# Binder design against a MobA/VirD2-like nuclease domain

The target is a MobA/VirD2-like nuclease domain-containing protein from Oscillospiraceae.

Target sequence: MPVMKVANKKGTHQNENARSLLYDYIMQPNKIPHQLVGRESVGANVVEEMNQTAQQFNKDSRIRVRHFMVSYTPFDTTDPTVVDAIAREVAAYLGQRYQVVYAVHEDTKNLHFHIMFNAVSYVDGYKYHGDKAEHFQLLNAINAANHRYGIYSIKYVSTLSDEDIQ

Starting binder sequence: QPGRSPESKKAQAEILPMVAEVVGGEADITRVYAQDLRTMTLAELRRFRRMAERLLRRVRAKDAAQ

All structures and binding effects described here are predicted by computation, not measured in a laboratory.

## 1. Val19Tyr and Phe48Leu

The binder's Val19, in helix 1, and Phe48, in helix 3, both rest against the target's Phe75. Introduced into the starting design, Val19Tyr and Phe48Leu produce a large predicted loss in binding.

No reliable bound arrangement emerges. Tyrosine may crowd Phe75, or leucine may cover it less well than a ring does.

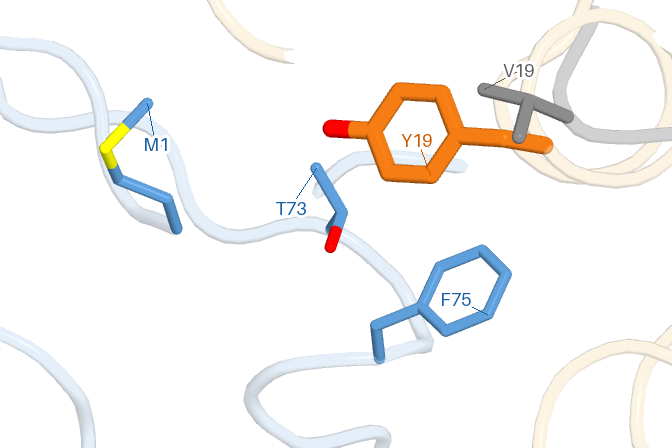
Val19Tyr near the target's Met1, Thr73 and Phe75, with the old side chain in gray, the new one in orange and target residues in blue. Throughout, dashed lines are the polar contacts of just the one model drawn; the discussion ignores those that don't recur across predictions.

## 2. Val22Ala and Tyr33Phe

The binder's Val22, in helix 1, touches the target's Pro74 and Phe75. Tyr33, in helix 2, lies against the target's Met1, Thr73 and Phe75 and hydrogen-bonds to Thr73 and the Met1 backbone. With Val22Ala and Tyr33Phe, predicted affinity falls sharply.

The binder's placement becomes uncertain. The pair removes both nonpolar bulk and a hydroxyl, and either could matter.

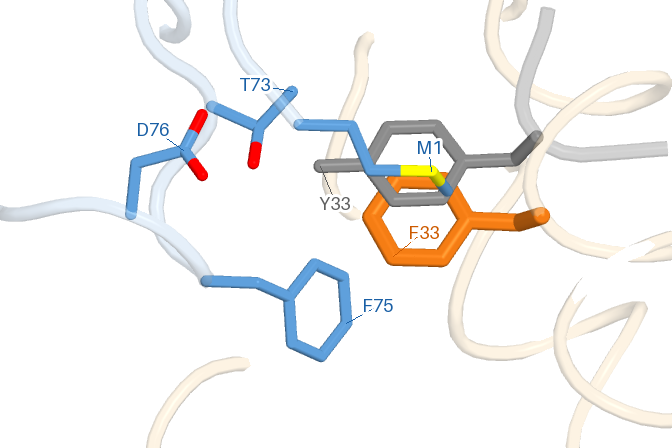
Tyr33Phe with the target's Met1, Thr73, Phe75 and Asp76.

## 3. Asp36Arg and Ala52Phe

In binder helix 2, Asp36 touches the target's Met1 and forms a salt bridge with its Lys155. Ala52, in helix 3, meets the target's Phe75. The Asp36Arg and Ala52Phe variant looks like a much worse binder than the starting design in the prediction.

The complex cannot be modelled with confidence. Arginine may repel Lys155, and phenylalanine may not fit where a methyl group sat.

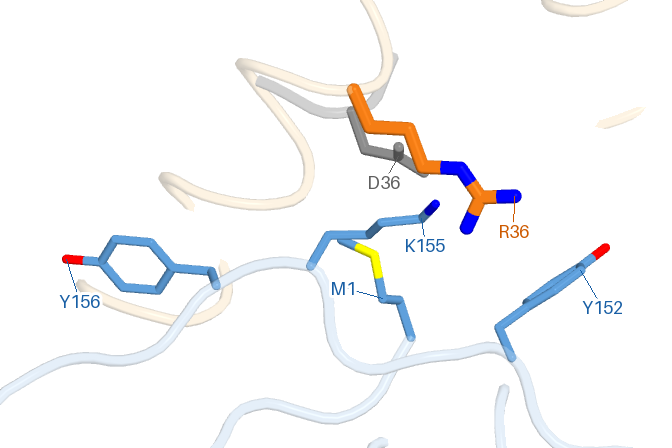
Asp36Arg with the target's Met1, Tyr152, Lys155 and Tyr156.

## 4. Ala52Val and Leu55Ile

In binder helix 3, Ala52 contacts the target's Phe75, and Leu55 contacts both Pro74 and Phe75. Introducing Ala52Val and Leu55Ile lowers predicted affinity.

Both new residues keep these contacts, and the binder's Ile29 and Val59 reach the target's Thr73 and Pro74, respectively. However, the binder's Phe48 loses Phe75, and Tyr33 stops packing against Thr73. The branched side chains may shift the fit around Phe75.

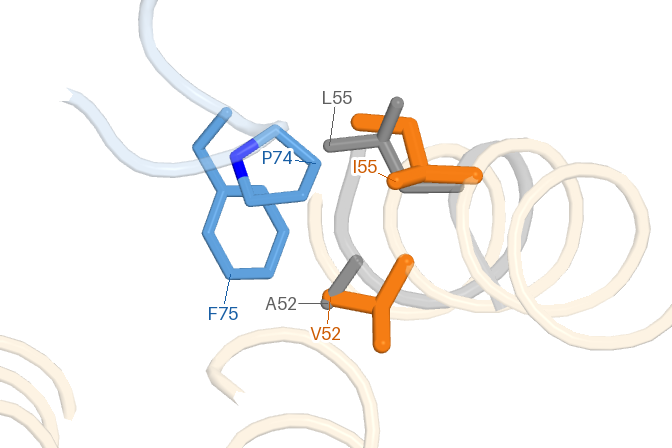
Leu55Ile and Ala52Val with the target's Pro74 and Phe75.

## 5. Tyr33Phe

The binder's Tyr33 hydrogen-bonds to the target's Thr73 and Met1 backbone, with its ring against both residues and Phe75. Introduced alone into the starting design, Tyr33Phe produces a predicted loss in binding.

No dependable binding position is found. Only the hydroxyl is missing, which suggests that its hydrogen bonds help hold the binder in place.

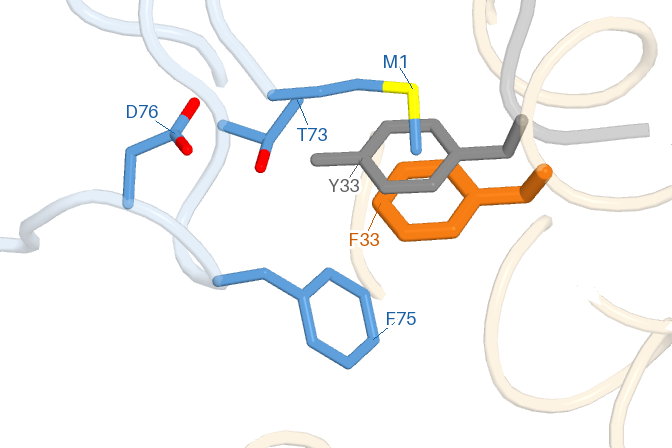
Tyr33Phe beside the target's Met1, Thr73, Phe75 and Asp76.

## 6. Gln35Phe

Gln35, in binder helix 2, has no lasting contact with the target. When the binder is modified through Gln35Phe, its predicted affinity rises, and this becomes the best design so far.

Phe35 makes no consistent target contact either, so the contacts do not explain the gain.

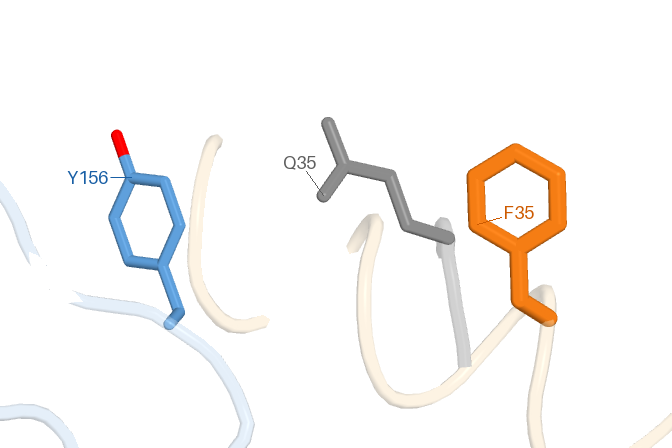
Gln35Phe with the target's Tyr156.

## 7. Val32Met and Tyr33Asp

In binder helix 2, Val32 rests on the target's Met1, while Tyr33 makes its ring contacts and hydrogen bonds around Met1, Thr73 and Phe75. In the prediction, the Val32Met and Tyr33Asp variant looks like a far worse binder than the best design so far.

The binder has no well-defined placement. Aspartate lacks the ring and is probably too short for tyrosine's hydrogen bonds, though the longer Met32 may also contribute.

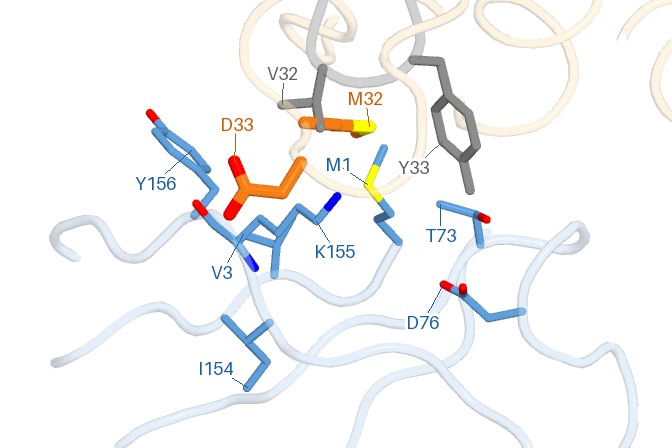
Tyr33Asp and Val32Met, laid onto the earlier design's pose, with target residues including Met1, Val3, Thr73 and Tyr156.

## 8. Val22Ile and Glu26Gln

The binder's Val22 sits against the target's Pro74 and Phe75, and Glu26, in a loop, only grazes the target's Asn110. Introducing Val22Ile and Glu26Gln raises predicted affinity, and both are carried forward.

Ile22 and Gln26 keep the same partners. The binder's Ile29 gains contact with Asn110, and its Asp28 comes near the target's like-charged Asp164. Isoleucine may fill the nonpolar space better, or removing a charge may help the loop; this variant cannot separate the two.

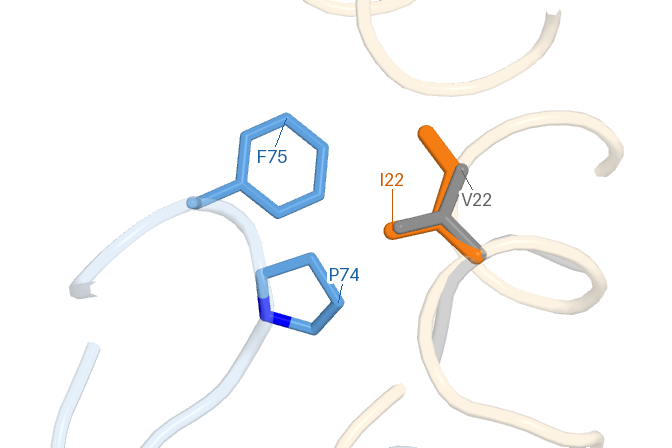
Val22Ile with the target's Pro74 and Phe75.

## 9. Gln1Val and Gln26Glu

Gln1, at the binder's N-terminus, has no regular target contact, and Gln26 brushes the target's Asn110. Introduced into the best design so far, Gln1Val and the reversion Gln26Glu produce a predicted loss in binding.

The contacts at both positions are unchanged. Elsewhere, the binder's Val32 moves from the target's Tyr156 to Lys155, Asp36 loses its salt bridge with Lys155, and Asp28 leaves the vicinity of Asp164. Together with variant 8, this hints that a neutral residue suits position 26, although Val1 could be responsible.

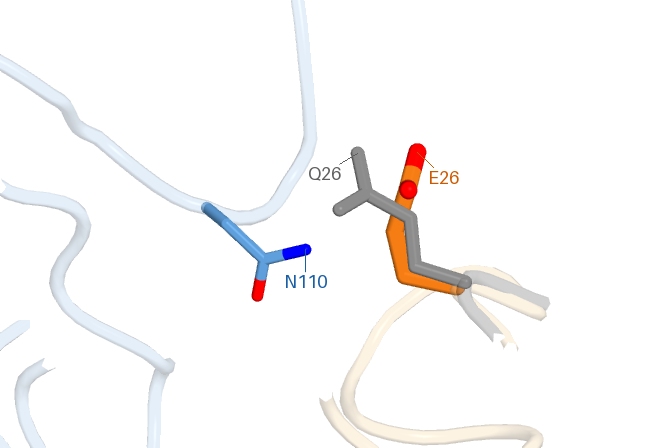
Gln26Glu with the target's Asn110.

## 10. Gly24Met and Phe48Ile

Gly24, in a binder loop, lightly touches the target's Lys109, and Phe48 lies against its Phe75. With Gly24Met and Phe48Ile, predicted affinity falls steeply.

No trustworthy complex results. The loop may need glycine's flexibility, and, as in variant 1, an aliphatic residue at 48 may be a poor substitute for the ring.

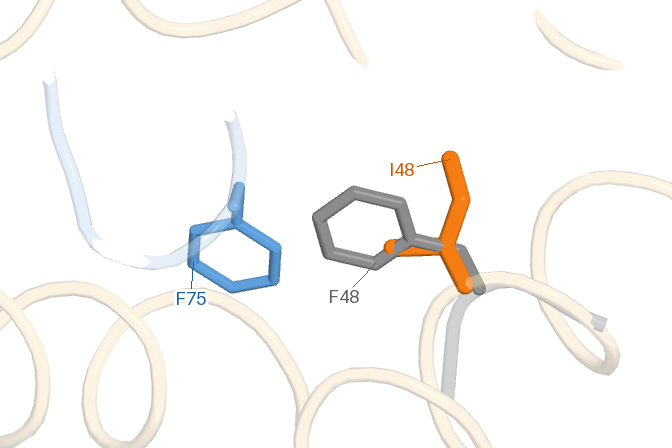
Phe48Ile, laid onto the earlier design's pose, with the target's Phe75.

## 11. Met51Glu and Leu55Val

In binder helix 3, Met51 touches the target's Phe75, and Leu55 touches Pro74 and Phe75. The Met51Glu and Leu55Val variant looks like a much better binder in the prediction, and replaces the best design so far.

Both positions keep their contacts, and the binder's Val59 now reaches Pro74. The smaller valine may let the helix settle closer, while glutamate could rest its methylene groups on Phe75 with its charge toward water. Neither mutation can be credited alone.

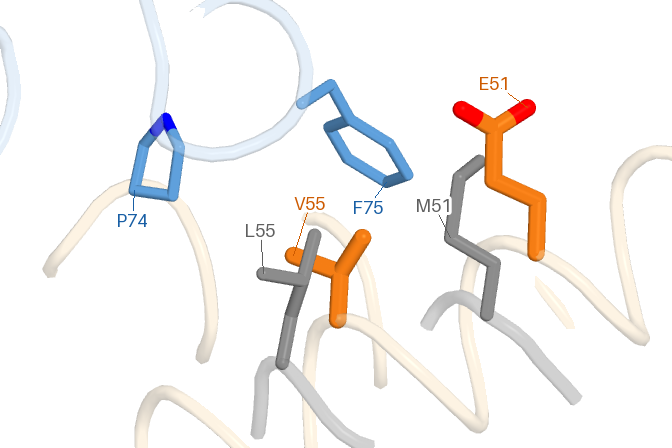
Leu55Val and Met51Glu with the target's Pro74 and Phe75.

## 12. Val55Phe

The binder's Val55 fits against the target's Pro74 and Phe75. Introducing Val55Phe greatly lowers predicted affinity.

The binder can no longer be placed reliably. The space beside these target residues is probably too tight for an aromatic ring.

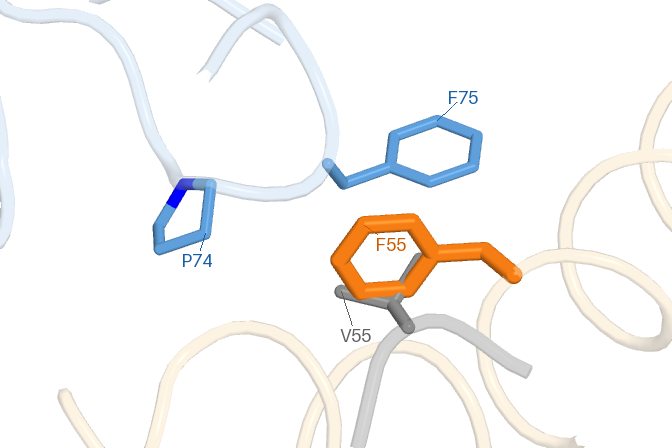
Val55Phe with the target's Pro74 and Phe75.

## 13. Phe48Asn

The binder's Phe48 makes an aromatic contact with the target's Phe75. Introduced into the best design so far, Phe48Asn produces a large predicted loss in binding.

Asn48 has no persistent target contact. A short polar side chain likely leaves Phe75 partly uncovered, consistent with the losses in variants carrying leucine or isoleucine here.

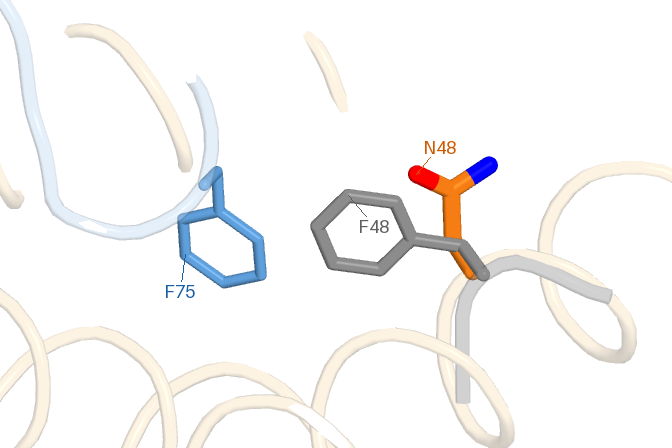
Phe48Asn with the target's Phe75.

## 14. Glu51Trp

The binder's Glu51 lies alongside the target's Phe75. When the binder is modified through Glu51Trp, its predicted affinity falls sharply.

Trp51 still touches Phe75, so the contacts do not account for the loss. The rigid indole may fit less well than a slender, flexible chain.

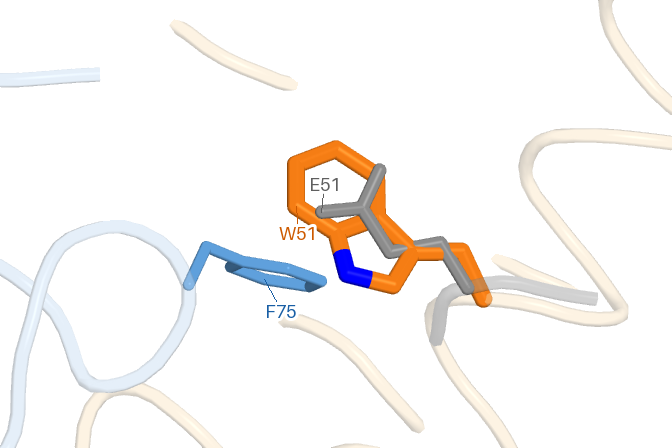
Glu51Trp with the target's Phe75.

## 15. Asp28Asn and Glu51Gln

Asp28, in binder helix 2, forms a salt bridge with the target's Lys5 and sits near its Asp164. The binder's Glu51 contacts the target's Phe75. In the prediction, the Asp28Asn and Glu51Gln variant looks like a far worse binder than the best design so far.

The bound arrangement is uncertain. Both mutations preserve shape but remove charge. Losing the Lys5 salt bridge may outweigh any relief from Asp164 repulsion, or the charge at 51 may matter.

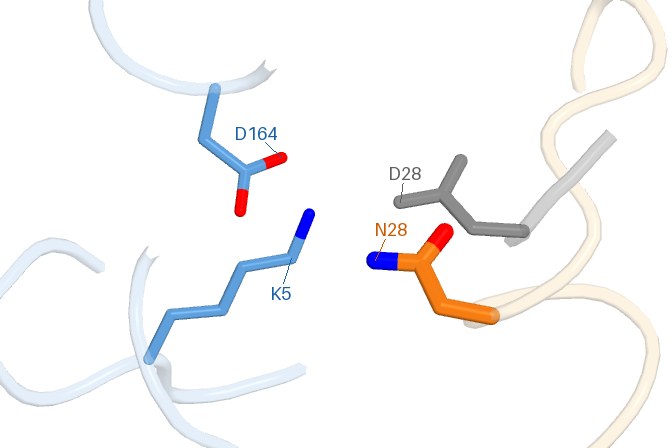
Asp28Asn with the target's Lys5 and Asp164.

## 16. Ile22Leu and Tyr33Phe

The binder's Ile22 contacts the target's Pro74 and Phe75, and Tyr33 retains its packing and its hydrogen bonds to Thr73 and the Met1 backbone. Introducing Ile22Leu and Tyr33Phe strongly lowers predicted affinity.

No convincing docked structure appears. The missing hydroxyl is a likely contributor, given variant 5, and leucine's different branching may add to the loss.

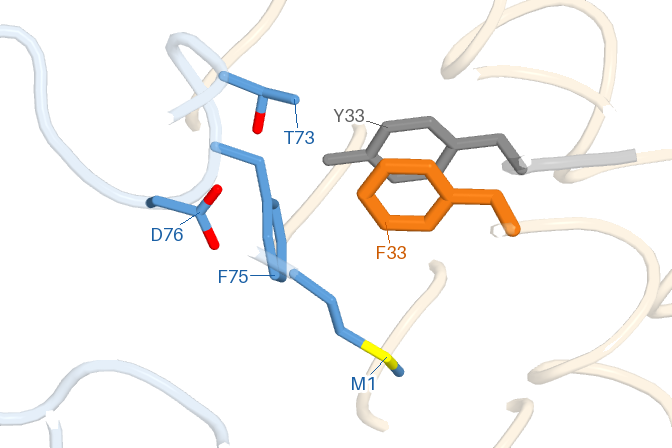
Tyr33Phe near the target's Met1, Thr73, Phe75 and Asp76.

## What the target wants from a binder

The best design overall is variant 11, which carries Val22Ile, Glu26Gln, Gln35Phe, Met51Glu and Leu55Val. It has a confidently modelled interface and is predicted to bind far better than the starting design.

Final binder sequence: QPGRSPESKKAQAEILPMVAEIVGGQADITRVYAFDLRTMTLAELRRFRREAERVLRRVRAKDAAQ

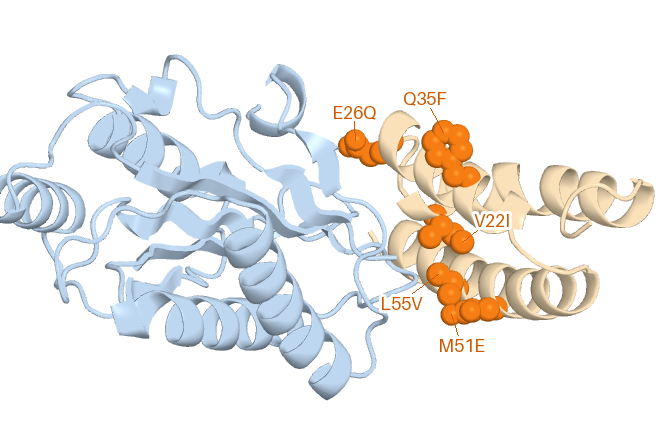
The whole final complex, with the target in pale blue, the binder in pale orange and side chains that differ from the start as orange spheres.

The predictions favor a close, largely nonpolar fit around the target's Pro74 and Phe75. On the binder, this means aromatic Phe48, small Ala52, compact aliphatic residues at 19, 22, 55 and 59, and a slender chain such as glutamate at 51. Tyr33 supplies both a ring and a hydroxyl for the target's Met1 and Thr73, with Val32 packing nearby against Met1, Val3 and Tyr156.

Polar contacts surround this core. The binder's Asp28, Asp36 and Asp63 pair with the target's Lys5, Lys155 and Lys109, respectively. Binder Arg58 hydrogen-bonds to the backbone of the target's Pro74, and binder Val23 makes a backbone hydrogen bond with its Asn110. The predictions also favor Phe35, for unclear reasons, and tentatively Gln26.

Single mutations argue against removing the Tyr33 hydroxyl, putting a small polar residue at 48, or placing bulky aromatics at 51 or 55. Paired mutations suggest, less firmly, avoiding larger residues at 19 and 52, replacement of Gly24, and loss of the negative charges at 28 and 36.